Mutations in a nanobody directed against a MoaD family protein

The starting nanobody covered a largely nonpolar surface of strands and loops, edged by charged residues and the C-terminal tail, on a MoaD family protein from unclassified Candidatus Bathyarchaeota. All structures and binding outcomes here were predicted by a model, and none was measured experimentally.

Target sequence: MGEKDTLRVKVRYFTTLRELAGRAEEELVIKEGSTLADLIEEVASKYGKEAREYLYHRGKLERAYQAVYFLINGKNSKVLSGLKTRLRDGDVVAIIPPIGGGELEHGASSSPGKTAL

Starting nanobody: QVKLEESGGGLVQAGGSLRLSCAASGRTSSLIAVGWFRQTPGKERELVAAIGFIPDNTHYADSVKGRFTISRDNAKSTVYLQMNSLKPEDTAVYYCAAEGWDSAEVYWGPGTQVTVSS

The two are predicted to dock like this:
Amino acid sequence: MGEKDTLRVKVRYFTTLRELAGRAEEELVIKEGSTLADLIEEVASKYGKEAREYLYHRGKLERAYQAVYFLINGKNSKVLSGLKTRLRDGDVVAIIPPIGGGELEHGASSSPGKTAL
Amino acid sequence: QVKLEESGGGLVQAGGSLRLSCAASGRTSSLIAVGWFRQTPGKERELVAAIGFIPDNTHYADSVKGRFTISRDNAKSTVYLQMNSLKPEDTAVYYCAAEGWDSAEVYWGPGTQVTVSS
């Protein structure tokens, strides 16, 4: 088992993505050399079509990246290397969709759900 | 940790106005969103309004749109809820809640009573 081949990152979910994931945070194990874009794909693959729609606006990650905020250890990824930012072992990644969610584009109103923000 | 303290609640006539304040102290630089919830006896808390800091956006429940306005003062780490055209059905305990990027838990204030009389 190549422990040097993997990184452990903590992912924190907010707003609608927290509801879709069914948890506020988790630790993910990813390959050494992975970028923010790779982490986003791991999350999208794990939590299904609805999570993928929030993370890939109209099927395009670059457009979603303009609407969803990704903080790496509290720093906005846009002031780092953006989607190409390489992750390190022990990183904390916060995924923050807009309040009210991206589902507004599909004609649905905001759900009245029981939500802590 | 972040501590929240609501103020500005009280008794007001229908049609009147109140401004609630939610003052945050502690590690407030980590906050990403603040919201107002309200609860009447026998019912679950409901979201009234929320303001996101990242991105800076707002959201309102349908029942308060056009009457309530949420805003913030970054310098004072304070979020406001301006409540206009108040109705008896707005009577509730109003709670401030906050989320930070560095915690999985939501911070809650102790609540402030708003009572709207006819």
């Amino acid at each position: 088992m190549g422990e040097k081949d993997t990184l452990r990152v903590k992912v924190r979910y907010f707003t609608t993505l927290r509801e879709l994931a069914g948890r506020a945070e988790e630790e993910l194990v990813i390959k050494e050399g992975s970028t923010l874009a790779d982490l986003i794909e791991e999350v999208a693959s794990k939590y299904g079509k609805e999570a993928r729609e929030y993370l890939y606006h109209r099927g395009k990650l670059e457009r979603a990246y303009q609407a969803v905020y990704f903080l790496i250890n509290g720093k906005n990824s846009k002031v780092l290397s953006g989607l190409k930012t390489r992750l390190r072992d022990g990183d904390v990644v916060a995924i923050i969709p807009p309040i009210g969610g991206g589902e507004l584009e599909h004609g649905a109103s905001s759900s009245p759900g029981k939500t802590a923000l | 940790q972040v501590k929240l303290e609501e103020s500005g609640g009280g008794l007001v006539q229908a049609g009147g106005s109140l401004r609630l304040s939610c003052a945050a102290s502690g590690r407030t630089s980590s906050l990403i969103a603040v919201g107002w919830f309200r609860q009447t006896p026998g019912k679950e808390r409901e979201l009234v309004a929320a303001i996101g800091f990242i991105p800076d956006n707002t959201h309102y429940a349908d029942s308060v749109k056009g009457r309530f306005t949420i805003s913030r003062d970054n310098a004072k780490s304070t979020v406001y809820l301006q409540m206009n055209s108040l109705k008896p059905e707005d009577t509730a305990v109003y709670y401030c809640a906050a989320e930070g990027w560095d915690s999985a838990e939501v911070y809650w204030g102790p609540g402030t009573q708003v009572t709207v009389s006819s």

Numbering runs sequentially along each chain, without an antibody scheme. Mutations were always in the nanobody, and target residues are labelled as such. Each design was built on and compared with the reference, the best design up to that point.

Design 1 combined G35→D in CDR1 with G52→K, I54→G and P55→Y in CDR2. The glycines had grazed target L117 and I99, respectively, while I54 and P55 lay against target Y69. The design ranked lower and was dropped. No reliable pose emerged, so no single mutation could be blamed.

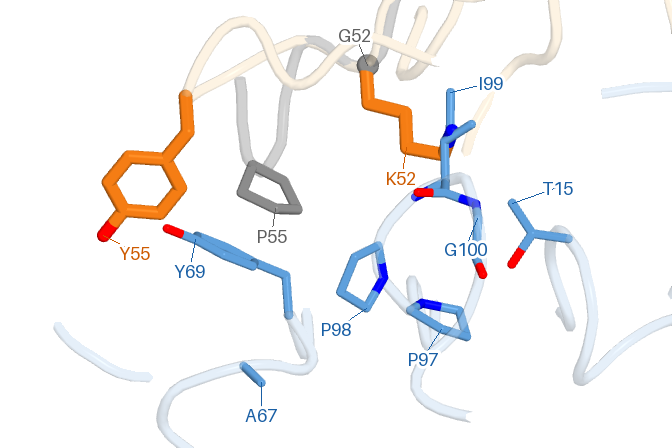
G52→K and P55→Y, laid onto the earlier pose near target Y69, P98 and I99, with old side chains gray, new ones orange and target residues blue. In every panel, a dashed line is a polar contact in that particular model; the description keeps to bonds found in a majority of the models.

Design 2 made L31→I, I32→V and A33→I in CDR1. L31 had no lasting contact, I32 rested on target F14 and I96, and A33 just reached target I99. Binding was predicted to improve, and this became the reference. V32 kept both contacts, while I33 engaged target F14, I99 and L117. Fuller nonpolar packing at 33 may have helped, although the mutations were not separated.

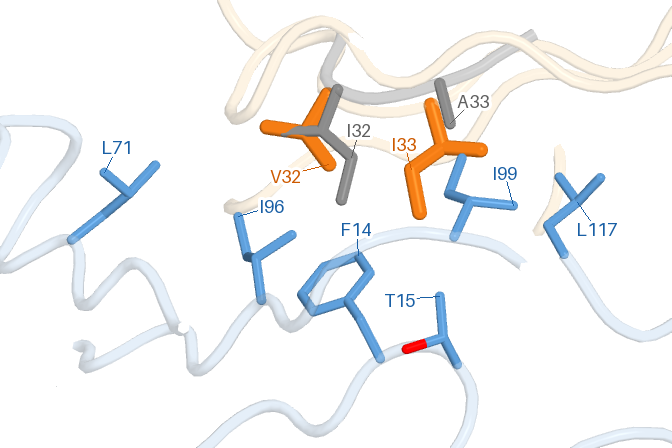
I32→V and A33→I near target F14, I96, I99 and L117.

In design 3, E99→L replaced a CDR3 glutamate that touched target F14 and L117 and formed a salt bridge with target R18. It was predicted to bind better and was carried forward. The pose shifted, placing L99 against target F14 and P97 and letting the A104 backbone hydrogen-bond to target R18. These nonpolar neighbors probably suited leucine well enough to outweigh the lost salt bridge.

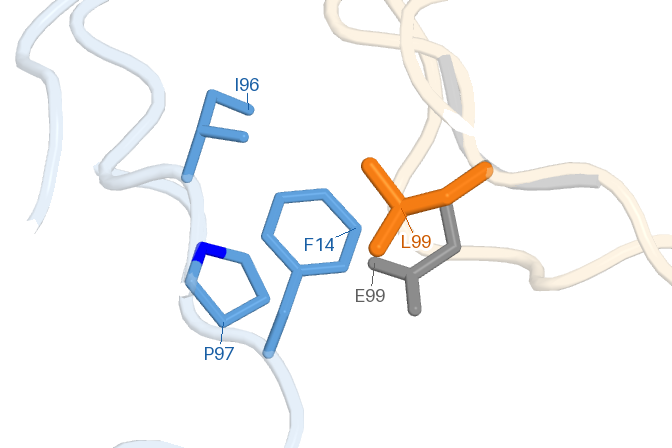
E99→L near target F14, I96 and P97, with the old binder laid onto the new pose.

Design 4 reversed a CDR3 charge with E105→R, at a position without steady contact. Its rank was essentially unchanged, and the reference stayed. The arginine also found no partner on the target.

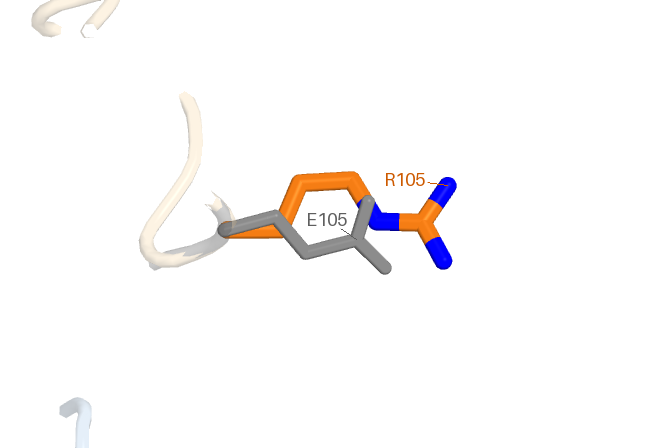
E105→R, with no target residue close enough to draw.

Design 5 paired P55→D with V106→F in CDR3. The proline had touched target Y69, and the valine target L117. The result was a predicted gain, and both were retained. D55 added a hydrogen bond to target Y69, while F106 lay against target helix residues L104, G107 and A108. Small residues such as glycine and alanine can leave room for a ring, and either new interaction could have contributed.

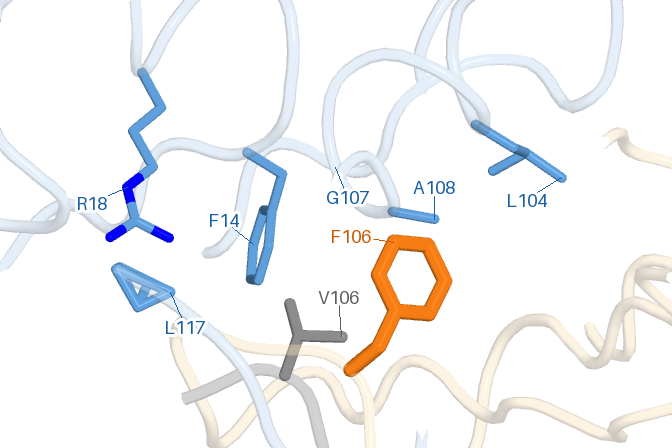
V106→F near target L104, G107, A108 and L117.

Design 6 restored two starting residues through I31→L and F106→V. I31 had no steady partner, whereas F106 covered the target helix. Predicted binding was far worse, and the design was discarded. Neither replacement made lasting contact, pointing to the missing ring as the likelier cause.

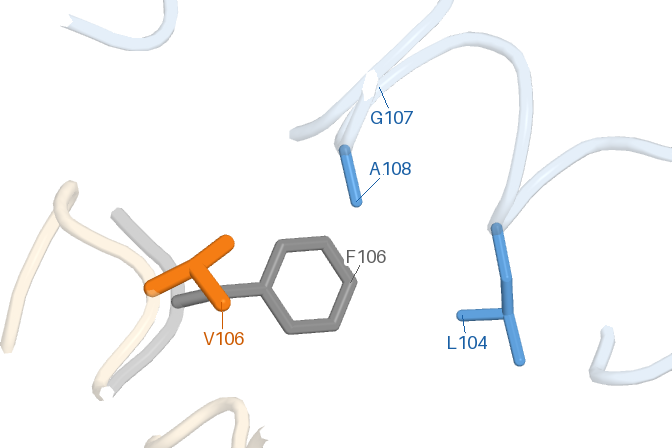
F106→V beside target L104, G107 and A108.

Design 7 introduced G52→A and F53→L in CDR2, with G100→S and D102→R in CDR3. F53 had no steady contact, and G52, G100 and D102 only brushed target I99, F14 and R12, respectively. It ranked higher and became the reference. The new methyl group of A52 met target Y69, while the other three remained peripheral. That packing was a plausible contributor, but was not isolated.

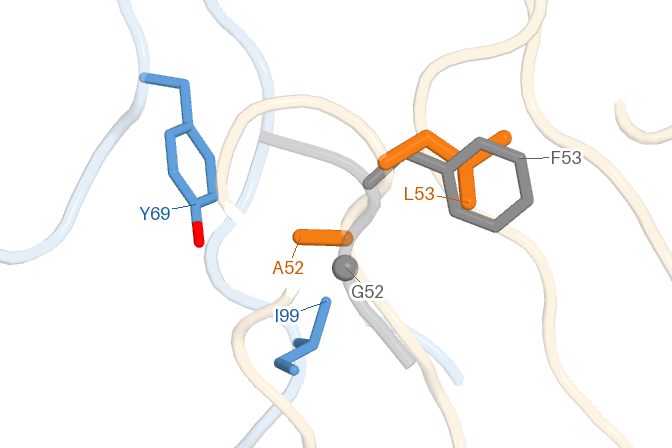
G52→A and F53→L near target Y69 and I99.

Design 8 tested D55→P alone, removing the aspartate that hydrogen-bonded to target Y69. This was predicted to weaken binding and was not kept. Proline still touched the tyrosine but could not form the bond, and A52 lost its contact there too. The aspartate therefore appeared to help secure CDR2.

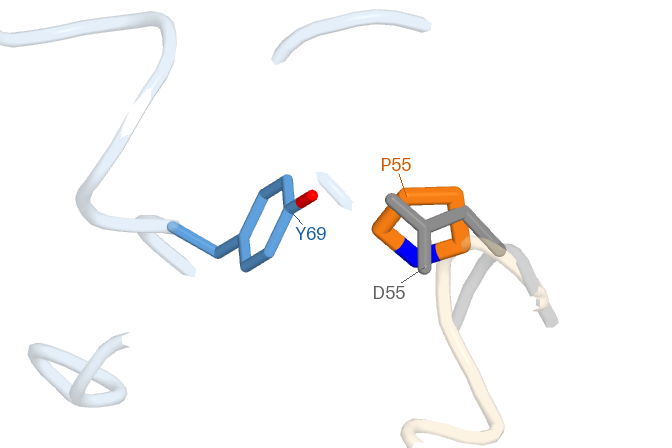
D55→P beside target Y69.

Design 9 carried I33→L, W101→F and Y107→F. I33 had contacted target I96, I99 and L104, and W101, in CDR3, spanned target L71, N73, G74, V92 and A94. Y107 had no steady partner. A predicted loss followed, leaving the reference in place. L33 retained only target I96, and F101 only target L71 and G74. Altered branching and a smaller ring may both have loosened the fit.

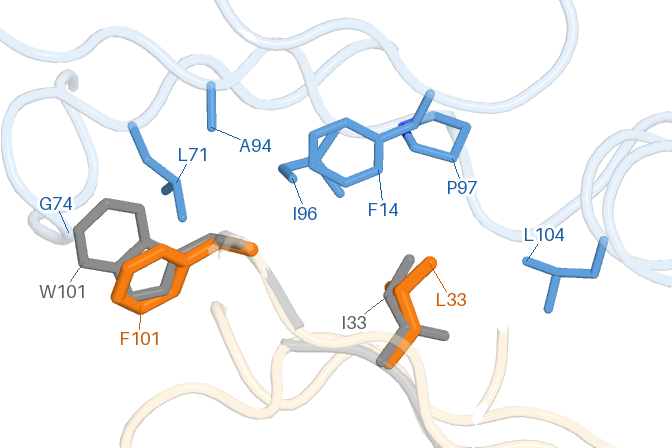
W101→F and I33→L near target L71, G74, A94, I96 and L104.

In design 10, I54→F enlarged a residue lying against target Y69, L71 and N76. The design was predicted to bind worse and was set aside. Phenylalanine touched the same three residues, so the contacts did not explain the result.

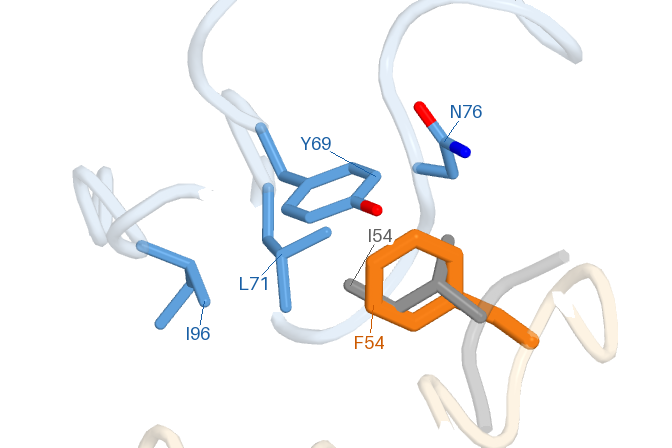
I54→F near target Y69, L71 and N76.

Design 11 replaced the same isoleucine, with the same three partners, through I54→L. Predicted binding hardly changed, and I54 was retained. Leucine reached only target Y69, suggesting that aliphatic character mattered more here than the extent of contact.

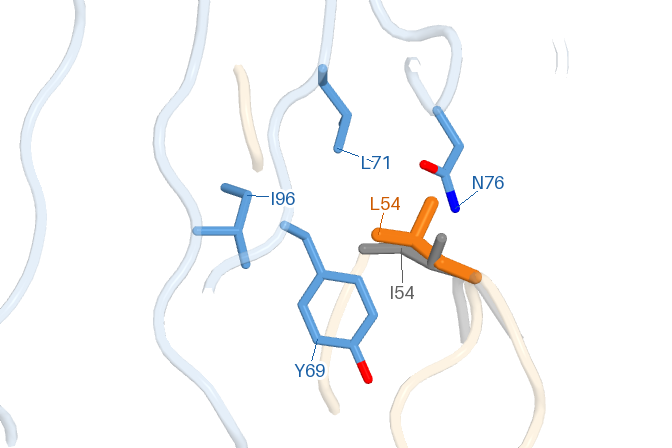
I54→L near target Y69, L71 and N76.

Design 12 combined I33→K, S103→E and F106→L. I33 had touched target I96, I99 and L104, S103 had skimmed target F14, and F106 had covered the helix. The set was predicted to impair binding and was rejected. In a shifted pose, K33 hydrogen-bonded to the backbone of target P97, P98 and L117, while E103 stayed marginal. L106 moved to target L117, and framework residues F37 and L47 left target L104. The new bonds apparently did not compensate for the lost helix packing.

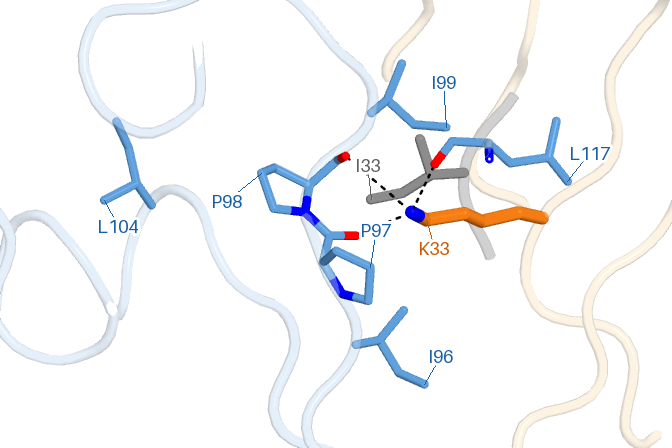
I33→K near target I96, P97, P98, I99 and L117.

Design 13 made I33→Y, T58→L and L99→V. I33 had sat against target I96, I99 and L104, T58 in CDR2 had grazed target I99, and L99 had met target F14 and P97. It ranked far lower and was abandoned. Y33 lost target I99, V99 lost target P97, and L58 had no steady contact. Excess bulk at 33 and insufficient reach at 99 were both possible causes.

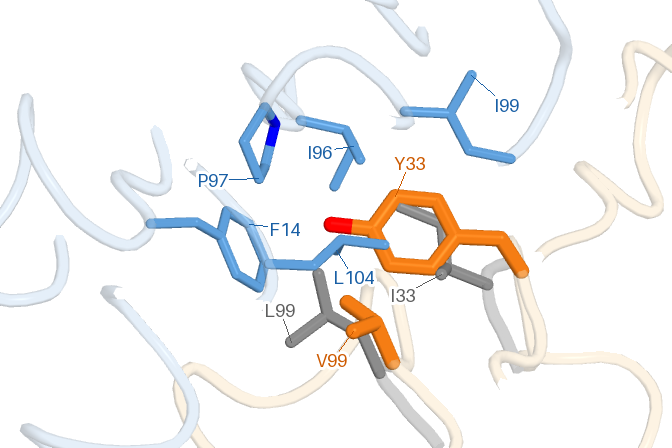
I33→Y and L99→V near target F14, I96, P97, I99 and L104.

Design 14 introduced A104→E in CDR3, where alanine touched target R18 and A24 and bonded to that arginine through its backbone. There was no clear predicted gain or loss, so the reference stood. Glutamate kept the backbone bond and the target A24 contact, but lay near the like charge of target E25. A bond made by the main chain may explain the tolerance.

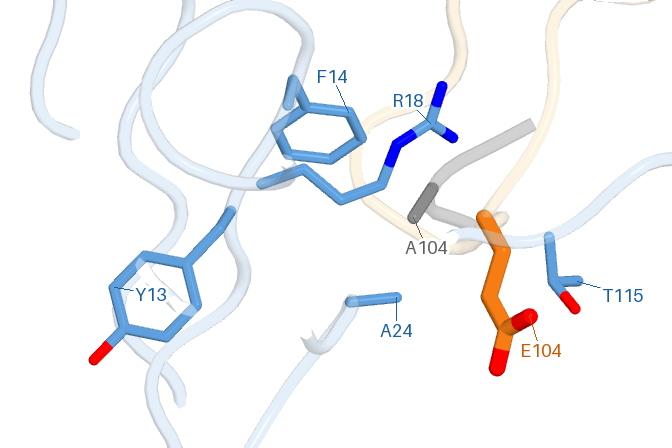
A104→E near target R18 and A24.

Design 15 paired I54→W with W101→Q, replacing residues that flanked target L71 and reached target Y69 and A94, respectively. It was predicted to bind far worse and was not adopted. W54 touched target Y69 and I96, Q101 kept only target L71, and R102 approached the like charge of target R12. Losing the broad indole surface at 101 was probably costly, though a ring at 54 had already ranked lower alone.

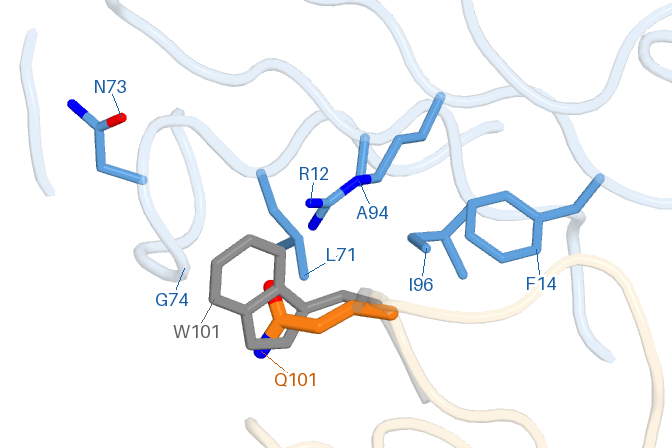
W101→Q near target L71, N73, G74 and A94.

Design 16 combined A52→S, D55→G, L99→E and F106→R. A52 and D55 had engaged target Y69, L99 target F14 and P97, and F106 the helix. Binding was predicted to weaken, and the reference was kept. The pose shifted, S52 moved to target I99, and G55 scarcely reached target Y69. E99 regained its salt bridge with target R18, but R106 sat near that same positive charge. The restored ion pair seemingly could not offset the combined disruption.

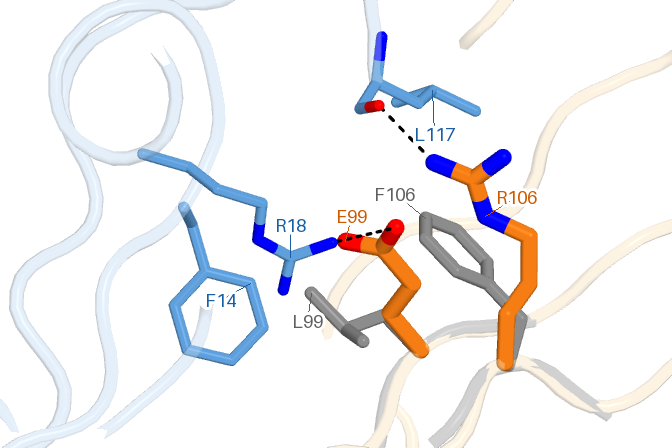
F106→R and L99→E near target F14, R18 and L117, with the old binder laid onto the new pose.

In design 17, I33→V shortened the side chain touching target I96, I99 and L104. It ranked about level with the reference, which remained. Valine lost target I96 but held the other two, suggesting that a smaller β-branched residue sufficed.

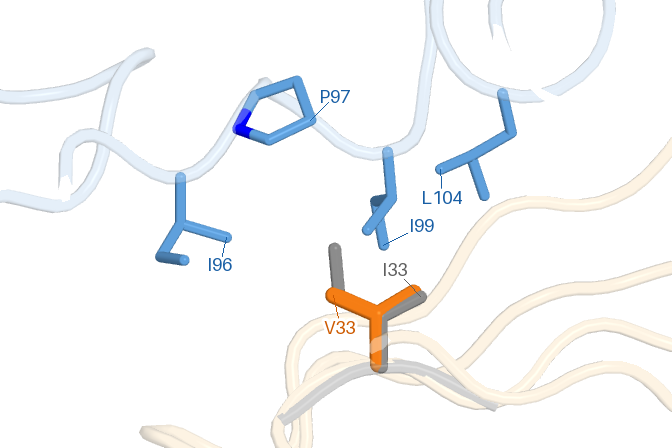
I33→V near target I96, I99 and L104.

Design 18 tested S103→V in CDR3, where serine only skimmed target F14. Predicted binding stayed much the same, and the mutation was not taken up. Valine was equally peripheral, which probably left its added hydrophobicity unused.

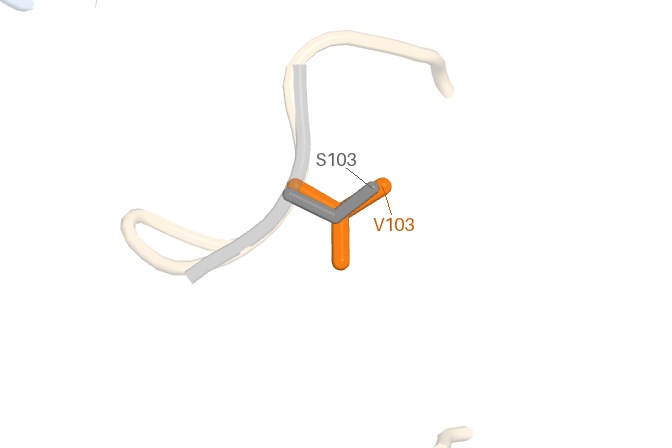
S103→V, with no target residue close enough to draw.

The best overall was design 7, which included the mutations of designs 2, 3 and 5. It had a confidently modelled interface and was predicted to bind far better than the starting nanobody.

Final nanobody: QVKLEESGGGLVQAGGSLRLSCAASGRTSSIVIVGWFRQTPGKERELVAAIALIDDNTHYADSVKGRFTISRDNAKSTVYLQMNSLKPEDTAVYYCAALSWRSAEFYWGPGTQVTVSS

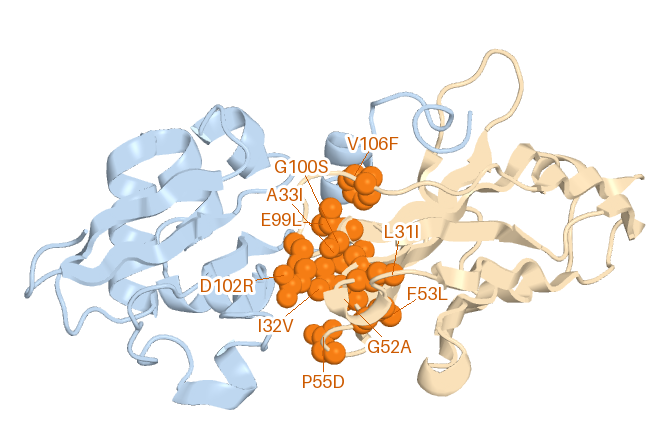
The whole final complex, with the target pale blue, the nanobody pale orange and side chains differing from the start as orange spheres.

Overall, the predictions favored well-fitted nonpolar side chains: isoleucine or valine at 33 against target I99 and L104, leucine at 99 against target F14 and P97, and tryptophan at 101 across target L71, G74 and A94. They also favored phenylalanine at 106, sharing the target helix with framework residues F37 and L47. Around target Y69, the preferred arrangement was a hydrogen-bonding aspartate at 55 and isoleucine or leucine at 54, accompanied by alanine at 52. Positions 103 to 105 tolerated the single substitutions tried. The predictions argued against rings at 54 and proline at 55 and, less directly because other mutations accompanied them, against smaller residues at 101 or 106 and charges at 33 or 106. Keeping a salt bridge at 99 in place of nonpolar packing was also disfavored.